Interviewer: We start with a 78-residue minibinder against human neurotrophin-4.

The target is: GVSETAPASRRGELAVCDAVSGWVTDRRTAVDLRGREVEVLGEVPAAGGSPLRQYFFETRCKADNAEEGGPGAGGGGCRGVDRRHWVSECKAKQSYVRALTADAQGRVGWRWIRIDTACVCTLLSRTGRA

The starting design is: MKWLSEEKVEKIVKKYGLPYDYLNGKDEVPVGTIFKDENGEDFLLLILIKKGATEVNPDNIEIKAVKVSPEEAKKILE

The two are predicted to dock like this:
Amino acid sequence: GVSETAPASRRGELAVCDAVSGWVTDRRTAVDLRGREVEVLGEVPAAGGSPLRQYFFETRCKADNAEEGGPGAGGGGCRGVDRRHWVSECKAKQSYVRALTADAQGRVGWRWIRIDTACVCTLLSRTGRA
Amino acid sequence: MKWLSEEKVEKIVKKYGLPYDYLNGKDEVPVGTIFKDENGEDFLLLILIKKGATEVNPDNIEIKAVKVSPEEAKKILE
């Protein structure tokens, strides 16, 4: 006799939207809570040592690298969505983080800025269309 | 944005008699910068970093603004 266990249910999991994450070290500008563009300080000088650098951990939709615009890519349809019933799109989602920034007058301060933090599937039902 | 030299920052701090005993470990003022506010008044921004800081965050960086005279601001920016 053979004793077998069922495969783990998670072995076939696919994300509906592909995302890439990483530390962003070269952000120079951003949009604050009031919708204004601010300068992001890439580094802050430190006495007697190396400067402190300001990095942001960002997550965004994987870029569509091809002419096809395949499922799961940013701006493309979501995987696993029944296209007969839904229009879908993988979209970047932003959140606010505190960052050391400068305004147009050069005033440095802590401000909330928008950075990419997710790639999410959005759905629109086709039942509402002609 | 341009950082002021340490020498210029020190001169301004001394000139205005600013009590500058950066917290607990005598952390140094690393650099300052100048800005003009909405009323046209000039300010020196001092960025104070706690000794031993390893990252930029509000818990280890304090910002202070000190009003400076127009003459001093012009001299510093040249």

How does it sit?

Designer: Binder Trp3, Val31 and Ile49 meet the target loop around Pro45. Binder Phe35, Leu45 and Ile63 lie along the target strand from Gly106 to Gly109, while binder Val56, Pro58 and Ile61 gather around target Trp110. All structures and binding outcomes here are computed, not measured.

Interviewer: After p.Pro30Ala and p.Asp59Glu, how well does the binder bind?

Designer: Neither Pro30, in its first strand, nor Asp59, in a loop, has a steady target contact. The variant is predicted to bind better and becomes the best design so far. Ala30 grazes target Pro45 and Ala46, and binder Ile61 gains a backbone hydrogen bond to target Trp110. Removing proline may relax the strand, though either change could be responsible.

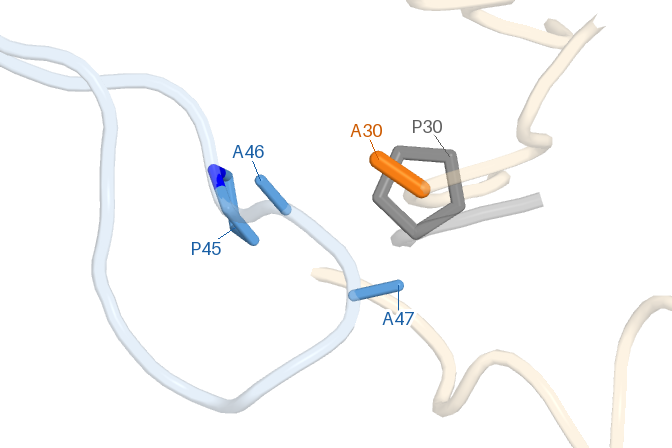
The p.Pro30Ala change near target Pro45, Ala46 and Ala47, with the old side chain gray, the new orange and target residues blue. In every panel, a dashed line is a polar contact in that particular model; the description keeps to bonds found in a majority of the models.

Interviewer: Which way do p.Phe35His and p.Phe43Ile shift affinity?

Designer: Phe35 rests against target Arg107, while Phe43, in the second strand, has no lasting contact. Predicted affinity hardly moves, so neither is kept. His35 hydrogen-bonds to the backbone of target Gly106 and Ile43 brushes target Arg107, perhaps offsetting the lost packing.

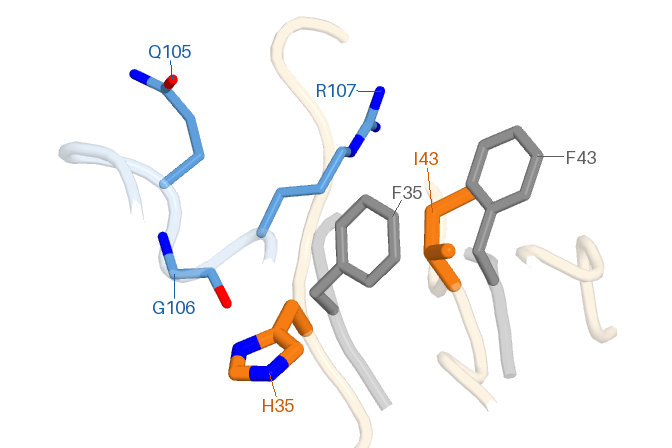
The p.Phe35His and p.Phe43Ile changes beside target Gln105, Gly106 and Arg107.

Interviewer: Keep or cut p.Glu28Tyr with p.Lys50Leu?

Designer: Both are strand positions: Glu28 touches target Ala47 and hydrogen-bonds to its backbone, while Lys50 has no steady partner. Keep them, as predicted binding improves. Neither new residue holds a target contact, though binder Ile61 now reaches target Val44. The contacts don't clearly explain the gain.

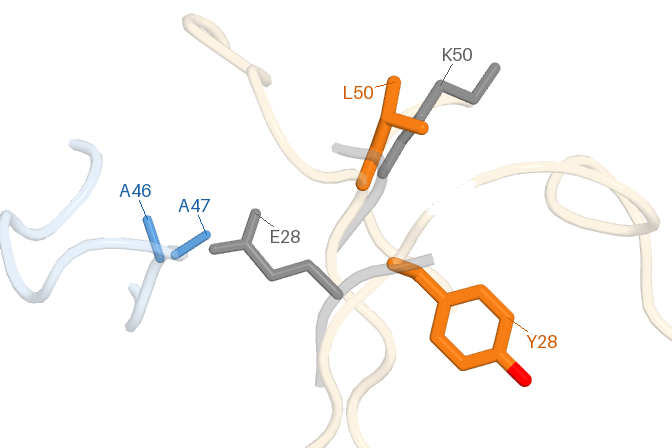
The p.Glu28Tyr and p.Lys50Leu changes with target Ala46 and Ala47.

Interviewer: Suppose I claim p.Ile61Val with p.Ile63Leu beats the best design so far. Do you agree?

Designer: In the third strand, Ile61 contacts target Val44, Leu100 and Trp110, and Ile63 contacts target Leu100, Val108 and Gly109. I disagree: predicted binding is far worse, with no reliable placement of the binder. Both replacements are hydrophobic, so side-chain shape may matter at one or both positions.

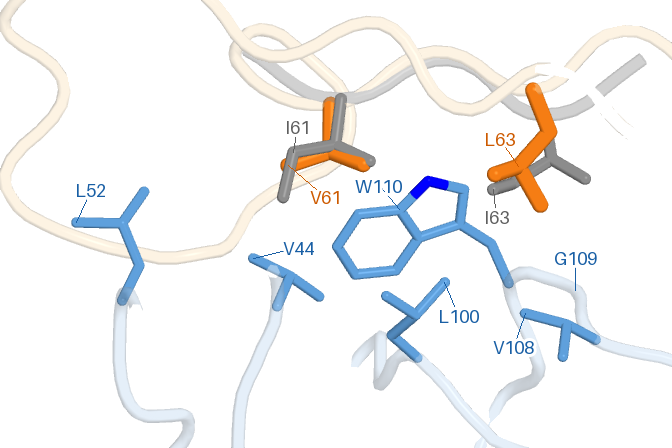
The p.Ile61Val and p.Ile63Leu changes among target Val44, Leu100, Val108 and Trp110.

Interviewer: What do p.Thr33Ala and p.Phe35Ser do to binding?

Designer: Thr33 has no steady target contact, and Phe35, on the same strand, leans on target Arg107. Binding is expected to become much weaker, and the binder's position is uncertain. Shrinking two neighbors may undermine that face of the sheet.

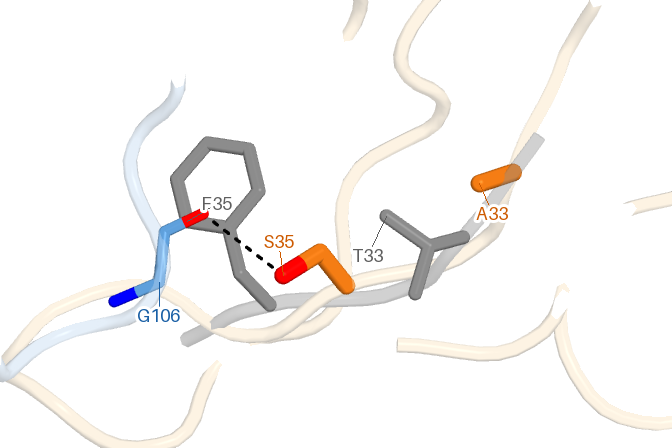
The p.Phe35Ser and p.Thr33Ala changes near target Gly106, with the old binder laid onto the new pose.

Interviewer: Do p.Phe35Ser, p.Val56Pro and p.Ala65Gln together affect binding?

Designer: Phe35 meets target Arg107, which third-strand Ala65 only grazes. Loop residue Val56 nestles among target Val44, Leu52, Gln54, Leu100 and Trp110. The prediction shows little effect, so none is kept. Ser35 and Pro56 make only light contacts, but Gln65 lies against target Arg107 and hydrogen-bonds to the backbone of target Val108, possibly compensating. Serine at 35 is therefore tolerable in some settings.

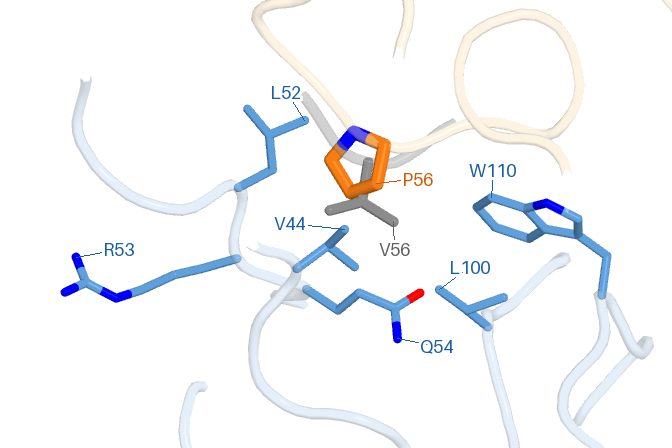
The p.Val56Pro change among target Leu52, Arg53, Gln54 and Trp110.

Interviewer: How well does it bind after p.Val56Ile and p.Ala65Trp?

Designer: Again, Val56 occupies the patch around target Leu52 and Trp110, and Ala65 skims target Arg107. It is predicted to bind about as well, so the best design so far stands. Ile56 retains valine's partners and adds target Arg53, and Trp65 covers target Arg107 and Val108. However, the binder shifts and its Ile61 loses the backbone hydrogen bond, so gains and losses may cancel.

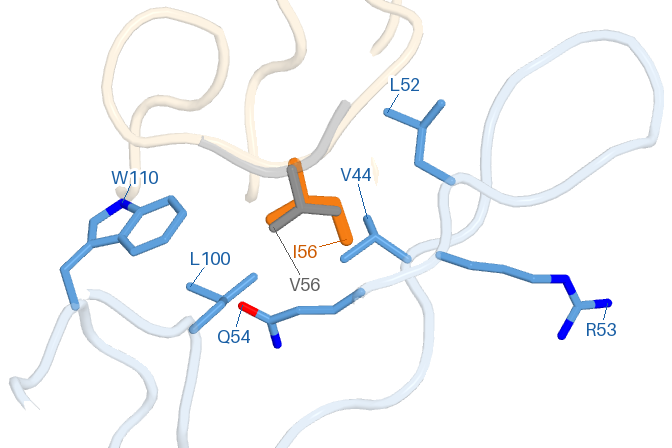
The p.Val56Ile change among target Val44, Leu52, Arg53, Gln54, Leu100 and Trp110.

Interviewer: Where does affinity go with p.Lys51Glu, p.Asn57Thr and p.Ile63Ala?

Designer: In the binder's loop, Lys51 touches target Ala47 and Asn57 brushes target Trp110. Ile63 sits on target Leu100, Val108 and Gly109. Predicted affinity drops steeply, leaving no dependable pose. Alanine probably leaves that hydrophobic patch underfilled, although the other changes may contribute.

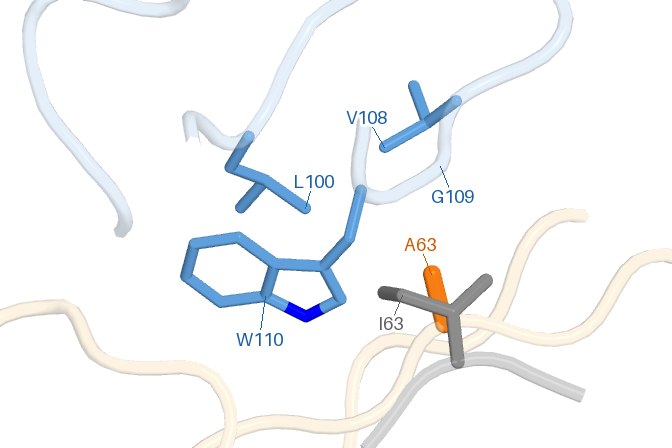
The p.Ile63Ala change beside target Leu100, Val108, Gly109 and Trp110.

Interviewer: What's your call on p.Phe35Gln with p.Asp42Tyr?

Designer: Phe35 lies against target Arg107, and second-strand Asp42 has no steady contact. Cut them, since modelled binding worsens. Gln35 hydrogen-bonds to the backbone of target Gly106 and Arg107, Tyr42 finds no partner, and binder Ile61 loses its hydrogen bond. The new polar contacts may not repay the cost of shedding water.

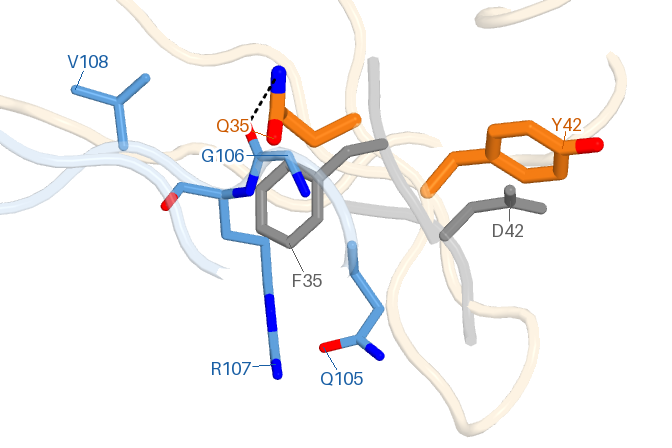
The p.Phe35Gln and p.Asp42Tyr changes with target Gln105 through Val108.

Interviewer: Would you agree that p.Ile49Leu with p.Asn57Thr makes a better binder?

Designer: Second-strand Ile49 contacts target Pro45, and Asn57 lightly touches target Trp110. No, it is predicted to bind far worse, with no trustworthy arrangement to inspect. Isoleucine branches near the backbone and may suit this strand better than leucine, but the variant doesn't separate the changes.

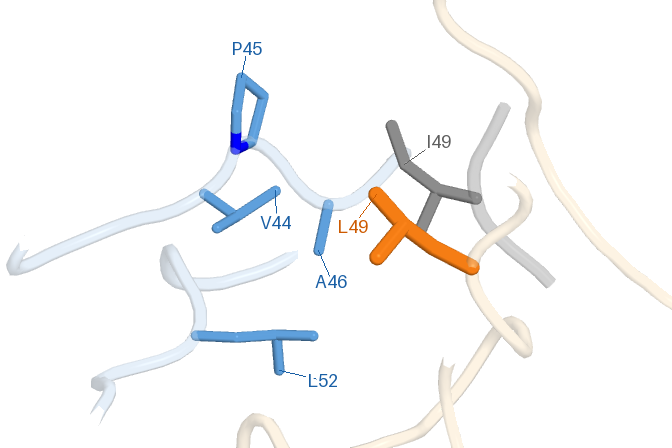
The p.Ile49Leu change near target Val44, Pro45, Ala46 and Leu52.

Interviewer: What follows from pairing p.Ile49Leu with p.Ile63Val?

Designer: Ile49 meets target Pro45, while Ile63 covers target Leu100, Val108 and Gly109. Computed binding becomes much weaker, and no convincing pose emerges. Leu49 again falls under suspicion, but valine's missing carbon could also loosen packing at 63.

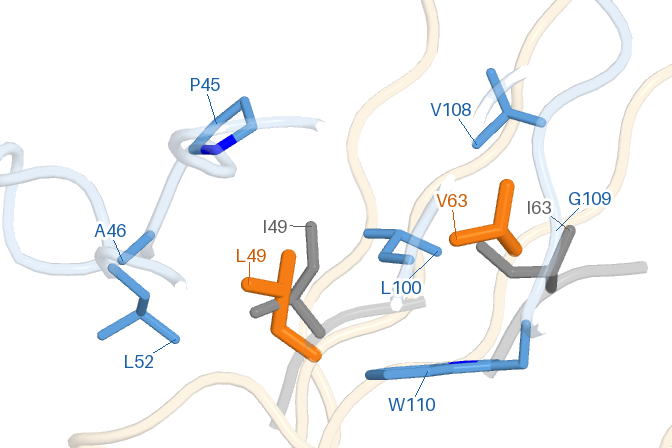
The p.Ile63Val and p.Ile49Leu changes with target Pro45, Leu52, Leu100 and Val108.

Interviewer: Do p.Leu45Tyr, p.Pro58Val and p.Ile63Tyr make a difference?

Designer: Leu45, in the second strand, shares target Val108 with Ile63, and loop residue Pro58 touches target Arg98 and Trp110. They seem to: predicted binding weakens greatly, and the new contacts can't be read reliably. Two tyrosines may crowd the site, and losing proline may loosen the loop.

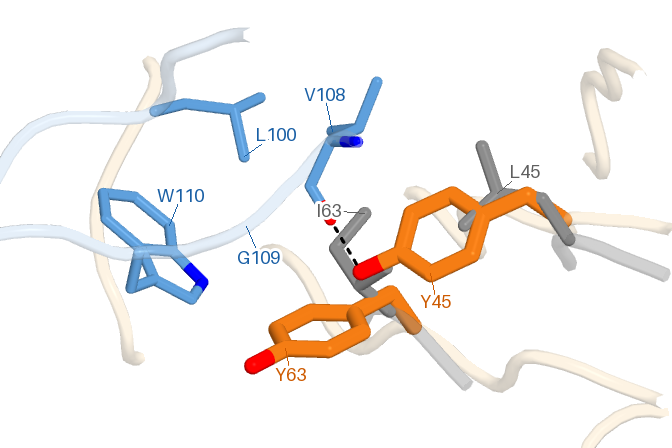
The p.Ile63Tyr and p.Leu45Tyr changes around target Leu100, Val108, Gly109 and Trp110.

Interviewer: How does binding fare after p.Asn57Asp, p.Ala65Ile and p.Ala73Leu?

Designer: Asn57 grazes target Trp110, Ala65 grazes target Arg107, and Ala73, in the second helix, has no steady contact. Binding is predicted to improve, and all three carry forward. Ile65 now presses against target Arg107, as does binder Leu45, and binder Glu6 reaches target Ala47, though Ile61 loses its hydrogen bond. Asp57 and Leu73 add no contacts. Isoleucine plausibly suits arginine's hydrocarbon stem, but its contribution isn't isolated.

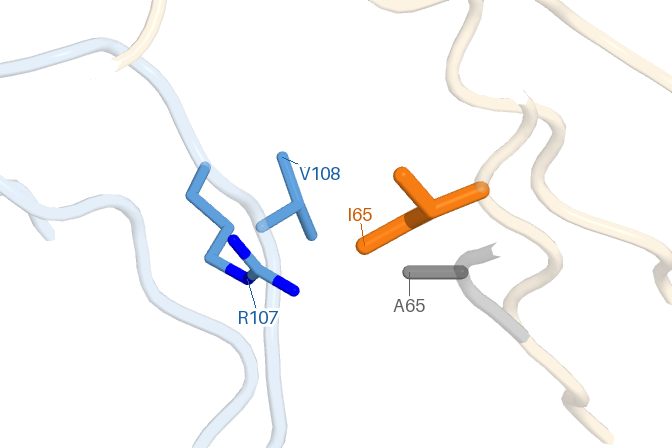
The p.Ala65Ile change beside target Arg107 and Val108.

Interviewer: In which direction do p.Glu6Lys and p.Val31Ala move affinity?

Designer: Glu6, in the first helix, touches target Ala47, and first-strand Val31 rests on target Pro45. Downward, by prediction, so both are dropped. Neither replacement holds a target contact. Alanine may be too short to reach the proline, and the charge reversal may also cost something.

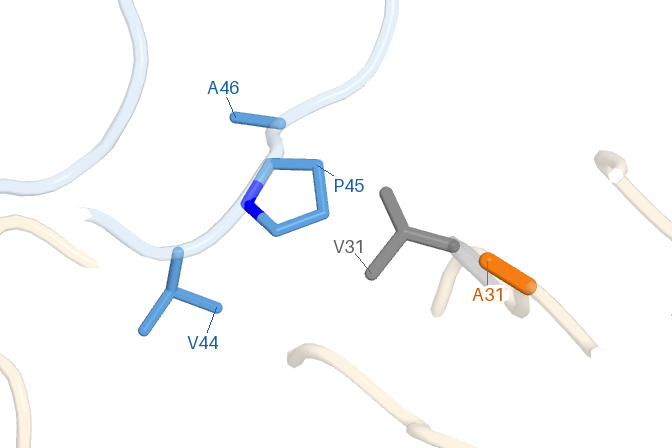
The p.Val31Ala change near target Val44, Pro45 and Ala46.

Interviewer: Keep, cut or indifferent on p.Thr33Leu with p.Asp57Thr?

Designer: Thr33 lacks a steady partner, and Asp57 just reaches target Trp110. Indifferent: predicted binding is flat, and neither is adopted. Leu33 skims target Gly106 and Val108, and Thr57 skims target Trp110, probably too lightly to matter. This suggests threonine at 57 is not the main problem in the earlier variants carrying it.

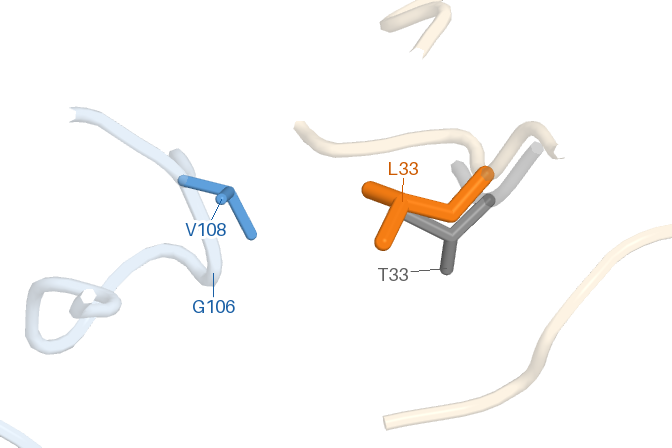
The p.Thr33Leu change beside target Gly106 and Val108.

Interviewer: Say p.Glu6Lys with p.Ala30Pro beats the best design so far. Agree or disagree?

Designer: Glu6 contacts target Ala47, while Ala30 now has no steady contact. I tentatively disagree, as the prediction is probably worse. Lys6 still touches target Ala47, Pro30 has no target partner, and binder Leu45 loses target Arg107. Proline may strain the strand, or lysine may be unfavorable, but the contacts don't settle it.

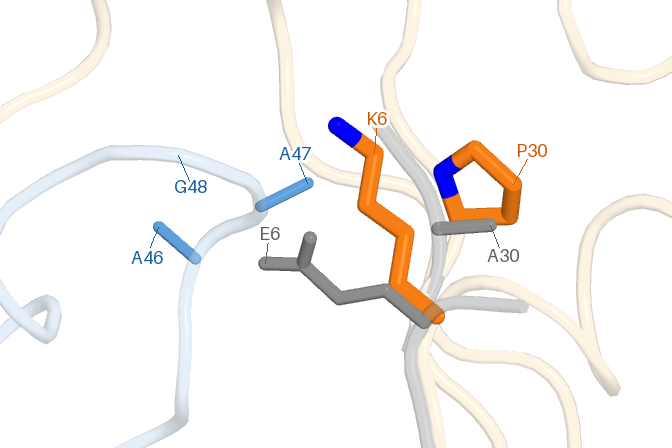
The p.Glu6Lys and p.Ala30Pro changes near target Ala46, Ala47 and Gly48.

Interviewer: Which design is best overall?

Designer: The one carrying p.Glu28Tyr, p.Pro30Ala, p.Lys50Leu, p.Asn57Asp, p.Asp59Glu, p.Ala65Ile and p.Ala73Leu. It is predicted to bind far better than the start, with moderate confidence in its interface.

Its sequence is: MKWLSEEKVEKIVKKYGLPYDYLNGKDYVAVGTIFKDENGEDFLLLILILKGATEVDPENIEIKIVKVSPEELKKILE

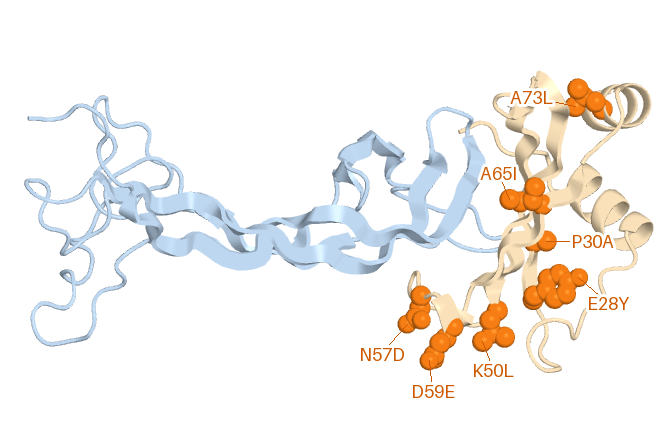
The whole final complex, with the target pale blue, the binder pale orange and side chains that differ from the start as orange spheres.

Interviewer: What does this target want from a binder?

Designer: The predictions favor a closely fitted hydrophobic face. Binder Phe35, Leu45, Ile63 and Ile65 follow the target strand from Gly106 to Gly109, and binder Val56, Pro58 and Ile61 surround target Trp110. Binder Trp3 and Val31 cover target Pro45, while binder Glu6, Ile47 and Ile49 meet target Ala47, Val44 and Leu52, respectively.

They favor retaining isoleucine at binder positions 49, 61 and 63: every variant altering one fares far worse, even with similar side chains, though none is changed alone. Positions 35, 56 and 65 are more forgiving, with phenylalanine, valine and isoleucine in the best design. The predictions argue against shrinking 33 and 35 together, or pairing Lys6 with Ala31 and probably with Pro30. Extra hydrogen bonds or bulk do not reliably improve predicted binding, so preserving the nonpolar fit comes first.